# Designing an antibody Fv against a FAS1 domain-containing protein

The target is a FAS1 domain-containing protein from Betaproteobacteria: MNTPDNDIVVNAANSPHFTTYSNALRAAGLESAYKGTGPFTVFAPTNDAFEKLPDGALNALLKDKAKLASVLNFHATRGAIYASEMRSHELPSLQGEALAITRSGTDLDTGFSVNGANGSKKEIEASNGIIHGIDTVMMPKG

The starting Fv, numbered sequentially along each chain, is: VH: EVQLVESGGGLVQPGGSLRLSCAASGFTFSEYSMNWVRQAPGKGLEWVGFIRPSTKFITTEYSTSVKGRFTISRDNSKNTLYLQMNSLRAEDTAVYYCARADGWQVFDFWGQGTLVTVSS VL: DIQMTQSPSSLSASVGDRVTITCRASSSVNYLHWYQQKPGKAPKLLIYDASSLASGVPSRFSGSGSGTDYTLTISSLQPEDFATYYCQQGDKYTATFGQGTKLEIK

Every structure and outcome here expresses a computational prediction of the interface, not a laboratory measurement.

## The light-chain framework and heavy-chain position 52

Is light-chain Tyr48 to Glu any cause for concern? Yes, binding is predicted to worsen, so the starting design remains the parent. This framework tyrosine rests against target Thr106, whereas glutamate only grazes Gly105 and Thr106. Hydrogen bonding to target Glu125 also shifts from heavy-chain Thr55 and Lys56 toward Ser54, so the cost may not be purely local.

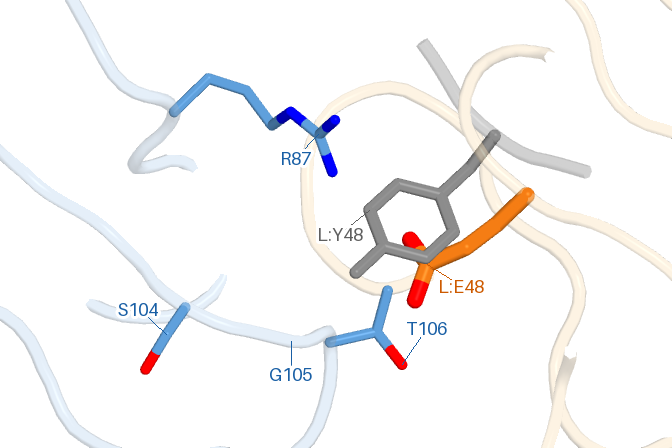
Light-chain Tyr48 to Glu, with the old side chain gray, the new one orange, and target residues including Gly105 and Thr106 blue. Dashes in these pictures mark polar contacts in a single prediction; the text counts only contacts that most of the models share.

Is the heavy-chain Arg52 to His mutant predicted to be the better binder? No, it is predicted to be worse. In CDR-H2, arginine forms a salt bridge with target Glu85, lies against Tyr82 and hydrogen-bonds to the Ala80 backbone. Histidine, shorter and mostly neutral, probably cannot do all this, though the mutant's placement is too uncertain to tell.

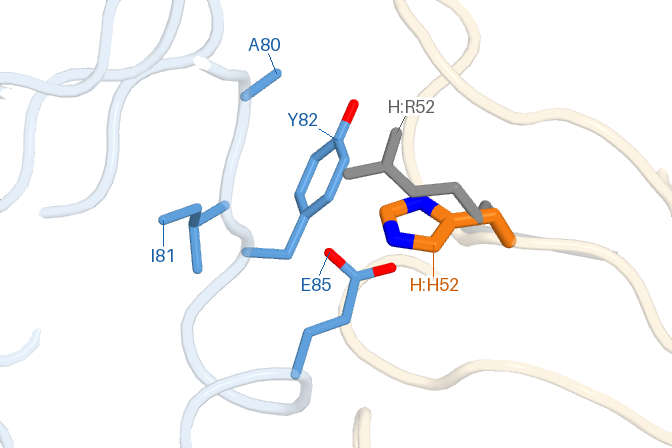
Heavy-chain Arg52 to His, overlaid on the parent's pose, with target Ala80, Tyr82 and Glu85.

Is heavy-chain Arg52 to Phe a good or bad idea? A bad one: predicted binding drops sharply. No reliable pose emerges, but a hydrocarbon ring cannot supply arginine's salt bridge or side-chain hydrogen bond. Both replacements suggest that this site favors a long, positively charged donor.

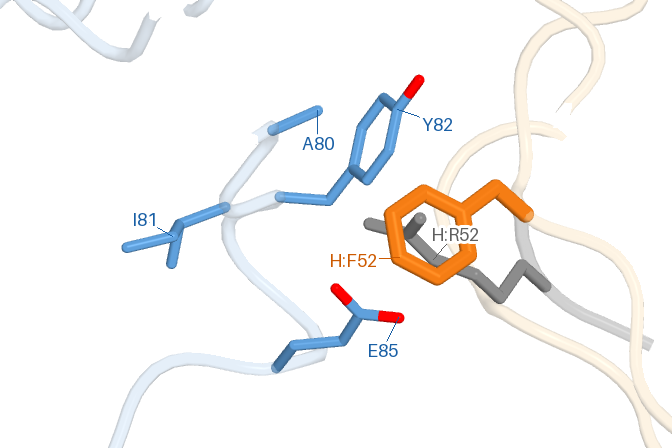
Heavy-chain Arg52 to Phe, with target Ala80, Tyr82 and Glu85.

## Around target Ser84 and the Thr106 loop

Would heavy-chain Asp102 to Phe be preferred over the parent? Yes, it is predicted to bind better and becomes the new parent. This CDR-H3 position trades a salt bridge with target Arg103 and a hydrogen bond to the Asp107 backbone for packing against Thr106. Heavy-chain Lys56 and Phe57 gain packing, while Trp104 loses its bond to the target Glu85 backbone. Aspartate's polar contacts may not have repaid the cost of stripping water from its charge.

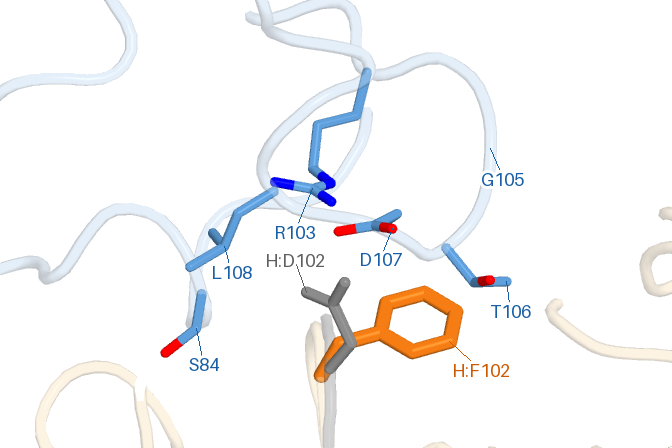
Heavy-chain Asp102 to Phe, with target Arg103, Thr106 and Asp107.

Should we worry about light-chain Ala54 to Gln? No, it seems to leave predicted binding alone, and the parent stays. This CDR-L2 alanine has no lasting target contact, and glutamine merely brushes target Thr106, probably too lightly to matter.

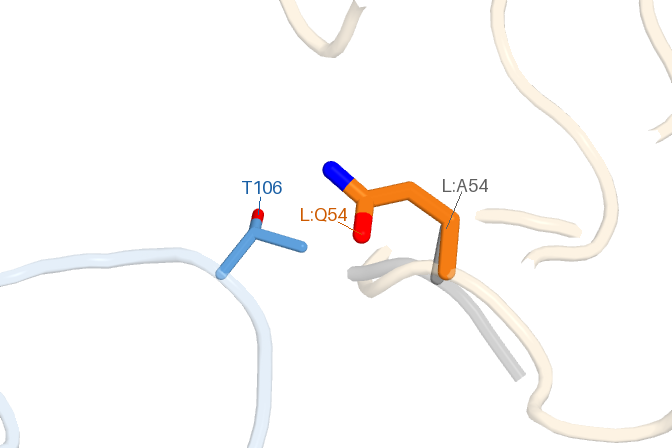
Light-chain Ala54 to Gln, with target Thr106.

Does combining light-chain Tyr48 to Leu with light-chain Tyr93 to Gln give a better binder? No, the prediction is comparable, and neither is kept. Position 48 loses its packing against target Thr106, and position 93, in CDR-L3, loses a glancing contact with target Glu85. Both rings appear dispensable in this parent.

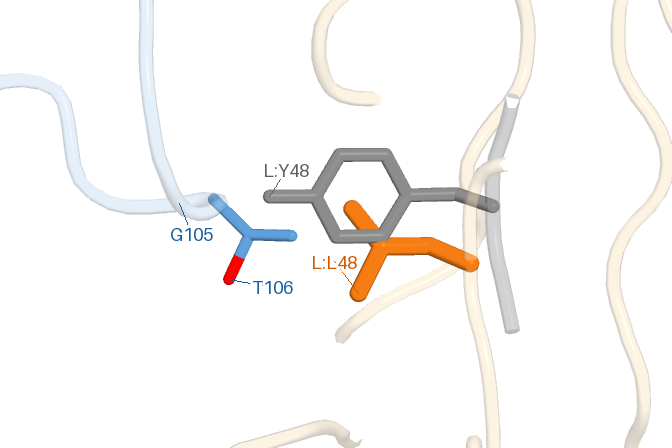
Light-chain Tyr48 to Leu, with target Gly105 and Thr106.

Does heavy-chain Tyr32 to Asp help or hurt? It hurts; predicted binding drops. The CDR-H1 tyrosine sits against target Ser84 and Leu108 and hydrogen-bonds to that leucine's backbone. Aspartate scarcely reaches Ser84. It is probably both too short and too polar to partner the leucine.

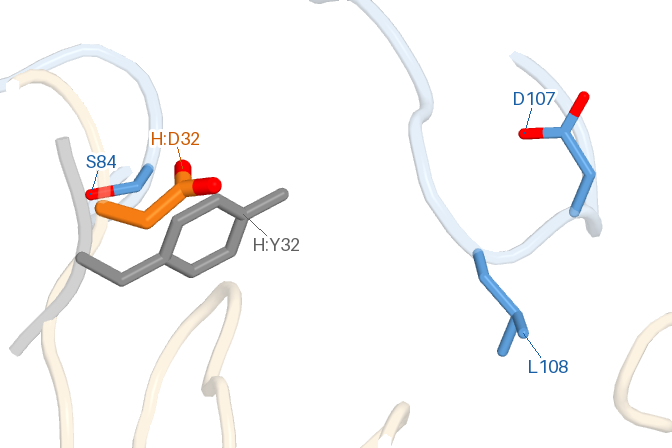
Heavy-chain Tyr32 to Asp, with target Ser84, Asp107 and Leu108.

Would light-chain Tyr48 to Pro engage the target better than the parent does? No, neither is predicted to bind better, so tyrosine stays. Proline gives up the contact with target Thr106, as leucine did. Glutamate's earlier penalty may therefore reflect its charge more than the missing ring, although it was tested in a different parent.

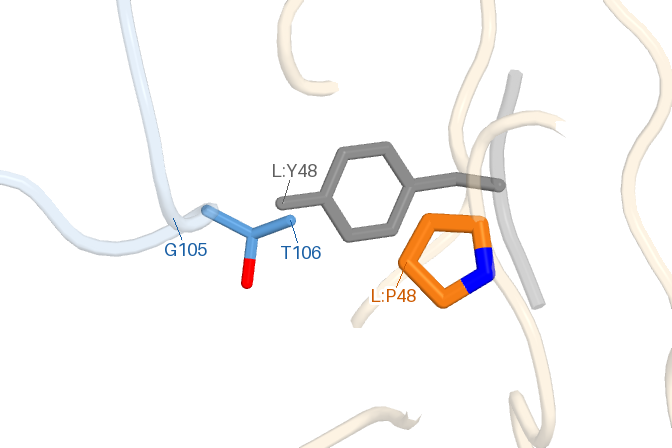
Light-chain Tyr48 to Pro, with target Gly105 and Thr106.

Is heavy-chain Phe102 to Leu any cause for concern? No, predicted binding holds steady, and phenylalanine is retained. The ring lies against target Thr106, while leucine settles against Ser84. A sizeable hydrophobic side chain seems sufficient in this parent, aromatic or not.

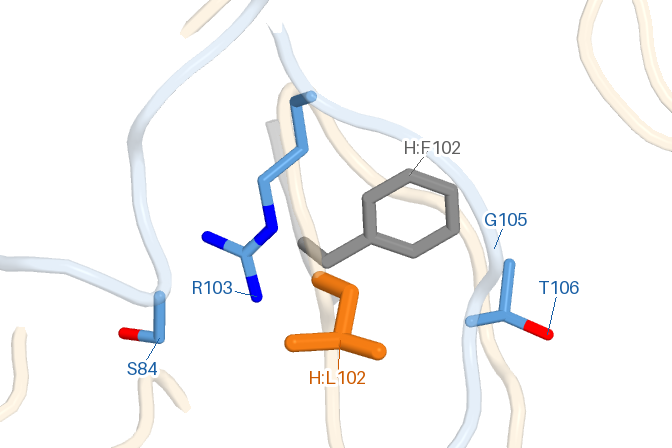
Heavy-chain Phe102 to Leu, with target Ser84 and Thr106.

Is the heavy-chain Gly103 to Pro mutant expected to be the better binder? No, it is predicted to be worse. This CDR-H3 glycine makes a backbone-to-backbone hydrogen bond with target Ser84. Proline loses it, despite packing against target Ser84, Met86 and Arg87 and bonding to Arg87 through its backbone. Heavy-chain Phe57 also loses contact with target Tyr82. Proline's missing amide hydrogen and rigid ring plausibly outweigh the added contacts.

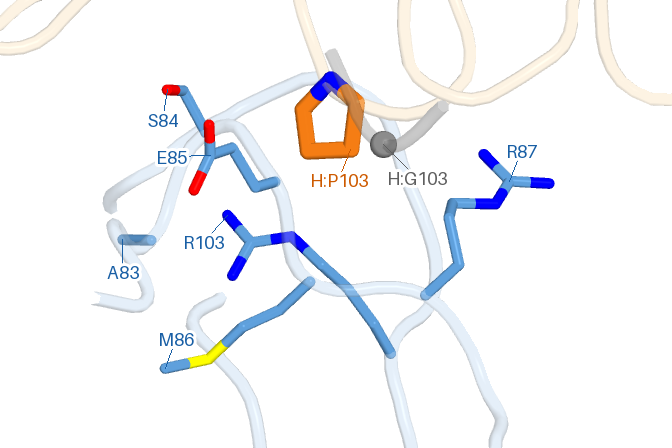
Heavy-chain Gly103 to Pro, with target Ser84, Met86 and Arg87.

Is pairing heavy-chain Arg52 to Ser with heavy-chain Gly103 to Arg a good or bad idea? A bad one: predicted binding falls steeply. Serine holds none of arginine's contacts with target Ala80, Tyr82 and Glu85. The new arginine at 103 keeps the backbone bond to target Ser84 and adds bonds to Arg87 and Gly105, but presses close to the target's like-charged Arg103. Earlier mutants make the loss of heavy-chain Arg52 a likely cause, though the two effects cannot be separated.

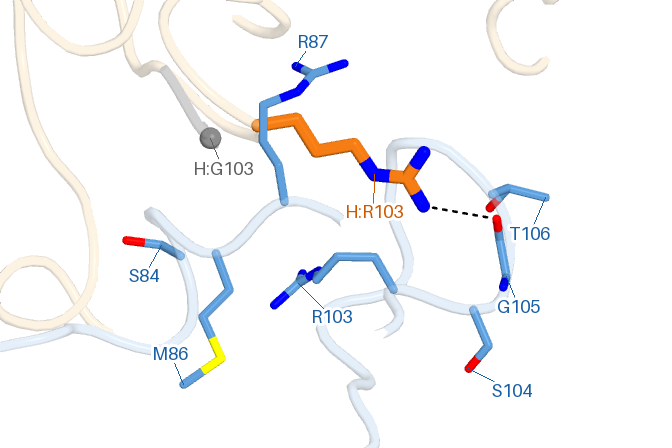
Heavy-chain Gly103 to Arg, with target Ser84, Arg87, Arg103 and Gly105.

## CDR-H2 and the target's Glu125 strand

Would heavy-chain Ser54 to Gly be preferred over the parent? Yes, it is predicted to bind better and is carried forward. Serine contacts target Tyr82 and hydrogen-bonds to Glu125, while glycine only skims both. However, neighboring heavy-chain Thr55 gains a backbone hydrogen bond to target Glu125. Glycine's flexibility may let the loop sit better against the strand.

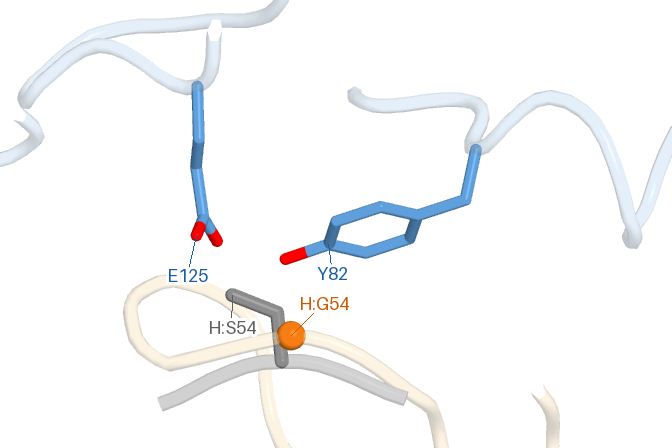
Heavy-chain Ser54 to Gly, with target Tyr82 and Glu125.

Should we worry about heavy-chain Lys56 to Phe? Yes, binding is expected to weaken. Phenylalanine preserves the backbone bond to target Glu125 and the packing against Pro4, Glu125 and Ser127, even extending it to Asp5 and Ala126. It cannot preserve the salt bridge with target Asp5, which seems worth more than the extra packing.

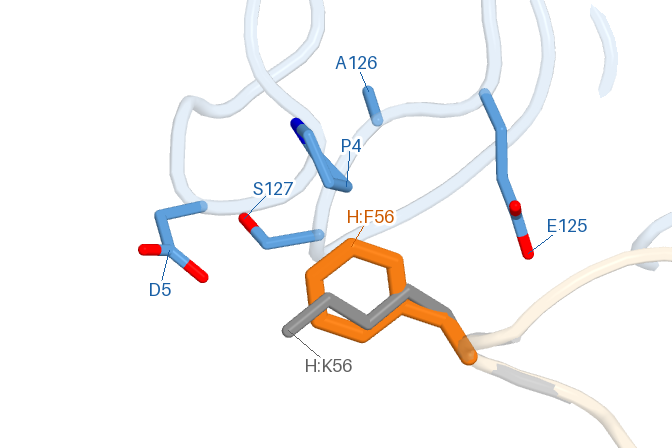
Heavy-chain Lys56 to Phe, with target Pro4, Asp5 and Glu125.

## Across the heavy-chain loops

Does combining heavy-chain Glu31 to Lys with heavy-chain Asp108 to Ser give a better binder? Yes, it is predicted to be far better and becomes the parent. In CDR-H1, lysine keeps the backbone bond to target Ser84 and adds packing against Leu108. In CDR-H3, serine turns a faint contact with target Thr106 into packing and a hydrogen bond to its backbone.

Heavy-chain Arg100 now bonds to that backbone too, and heavy-chain Phe102 gains contact with target Ser84 and Gly105, while heavy-chain Tyr32 leaves Ser84. Removing negative charges may suit a target surface bearing Asp107 and Glu123, but neither substitution can be credited alone.

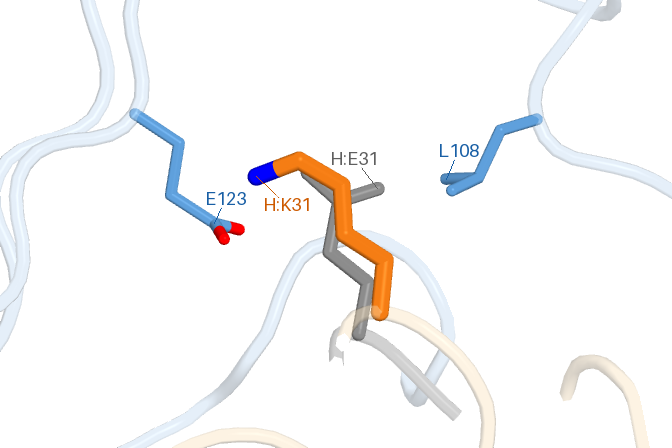
Heavy-chain Glu31 to Lys, with target Leu108 and Glu123.

Does heavy-chain Phe102 to Asp, restoring the starting residue, help or hurt? It hurts predicted binding greatly. The ring now nestles among target Ser84, Arg103, Gly105, Thr106, Asp107 and Leu108. Aspartate keeps only Thr106 and does not recover its original salt bridge. Heavy-chain Arg100 loses its bond to target Thr106, and heavy-chain Trp104 leaves target His89, suggesting that the ring also supports the surrounding loop.

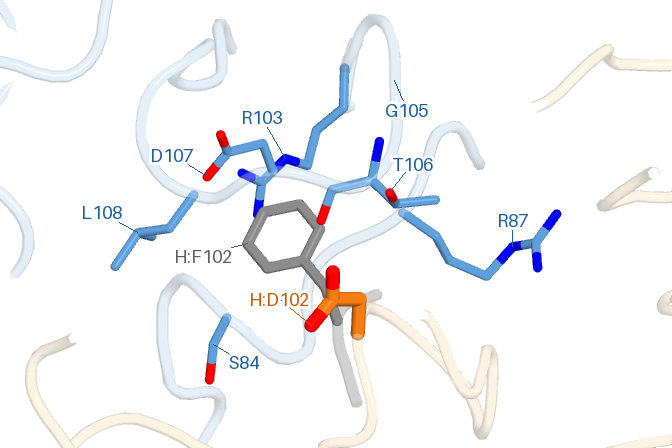
Heavy-chain Phe102 to Asp, with target Ser84, Arg103, Thr106 and Leu108.

Would heavy-chain Thr55 to Pro plus heavy-chain Lys56 to Arg be preferred over the parent? No, predicted binding is similar, and the parent stays. Proline replaces threonine's hydrogen bonds to target Glu125 with packing. Arginine keeps the salt bridge with target Asp5 and adds a bond to the Pro4 backbone, while heavy-chain Gly54 gains one to target Tyr82. Gains and losses may cancel.

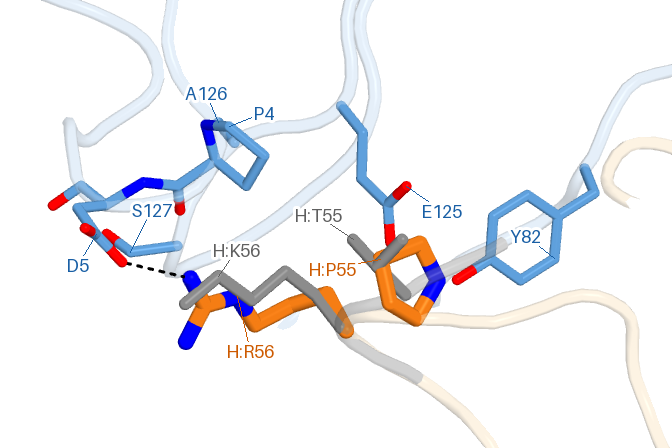
Heavy-chain Thr55 to Pro and Lys56 to Arg, with target Pro4, Asp5, Tyr82 and Glu125.

Is heavy-chain Phe102 to Ala any cause for concern? Yes, binding is predicted to be far worse. Of the ring's broad footprint, only target Thr106 remains, and contacts gained by heavy-chain Tyr32, heavy-chain Val106 and light-chain Tyr31 do not compensate. Since neutral alanine suffers as aspartate does, while leucine was tolerated earlier, hydrophobic bulk is the likely requirement.

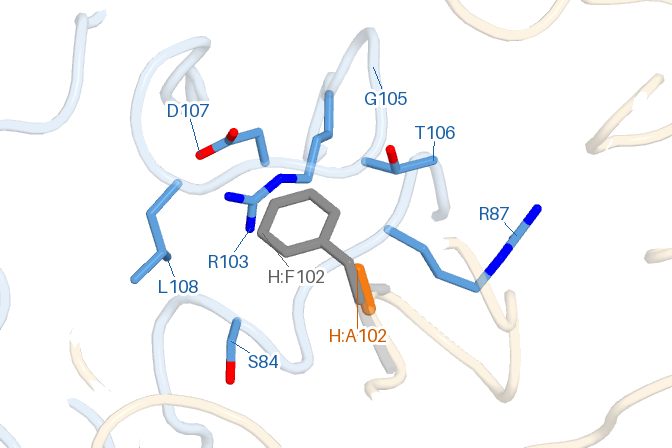
Heavy-chain Phe102 to Ala, with target Ser84, Arg103, Thr106 and Leu108.

## The whole interface

The best design, predicted to bind far better than the start, carries heavy-chain Glu31 to Lys, Ser54 to Gly, Asp102 to Phe and Asp108 to Ser: VH: EVQLVESGGGLVQPGGSLRLSCAASGFTFSKYSMNWVRQAPGKGLEWVGFIRPGTKFITTEYSTSVKGRFTISRDNSKNTLYLQMNSLRAEDTAVYYCARAFGWQVFSFWGQGTLVTVSS VL: DIQMTQSPSSLSASVGDRVTITCRASSSVNYLHWYQQKPGKAPKLLIYDASSLASGVPSRFSGSGSGTDYTLTISSLQPEDFATYYCQQGDKYTATFGQGTKLEIK

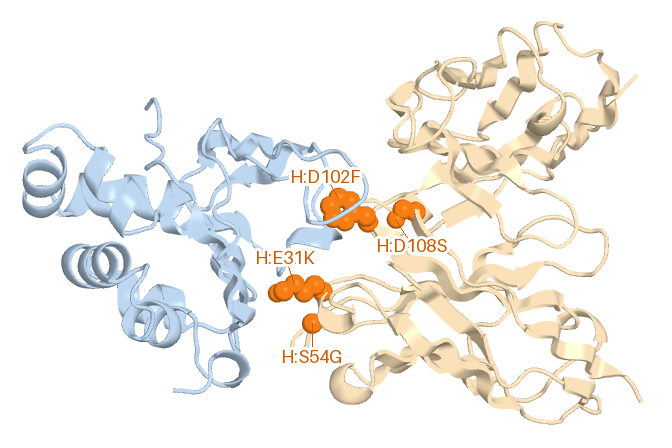
The final complex, with the target pale blue, the binder pale orange and the substituted side chains as orange spheres.

The predictions favor an interface carried mainly by the heavy chain. In CDR-H2, they prefer Arg52 facing target Glu85, glycine at 54, and a positive side chain at 56 for target Asp5. Around target Ser84 and the Thr106 loop, they favor heavy-chain Tyr32, a bulky hydrophobic residue at 102, and glycine's backbone bond at 103, with Lys31 and Ser108 supported as a pair. Heavy-chain Phe57 and Trp104 and light-chain Tyr31 and Asp49 also contact the target, but their preferences are untested.

The predictions argue against replacing heavy-chain Arg52, removing the charge at 56, putting a small residue at 102 or placing proline at 103. They also disfavor acidic side chains at heavy-chain 32 and 102 and at the otherwise tolerant light-chain 48.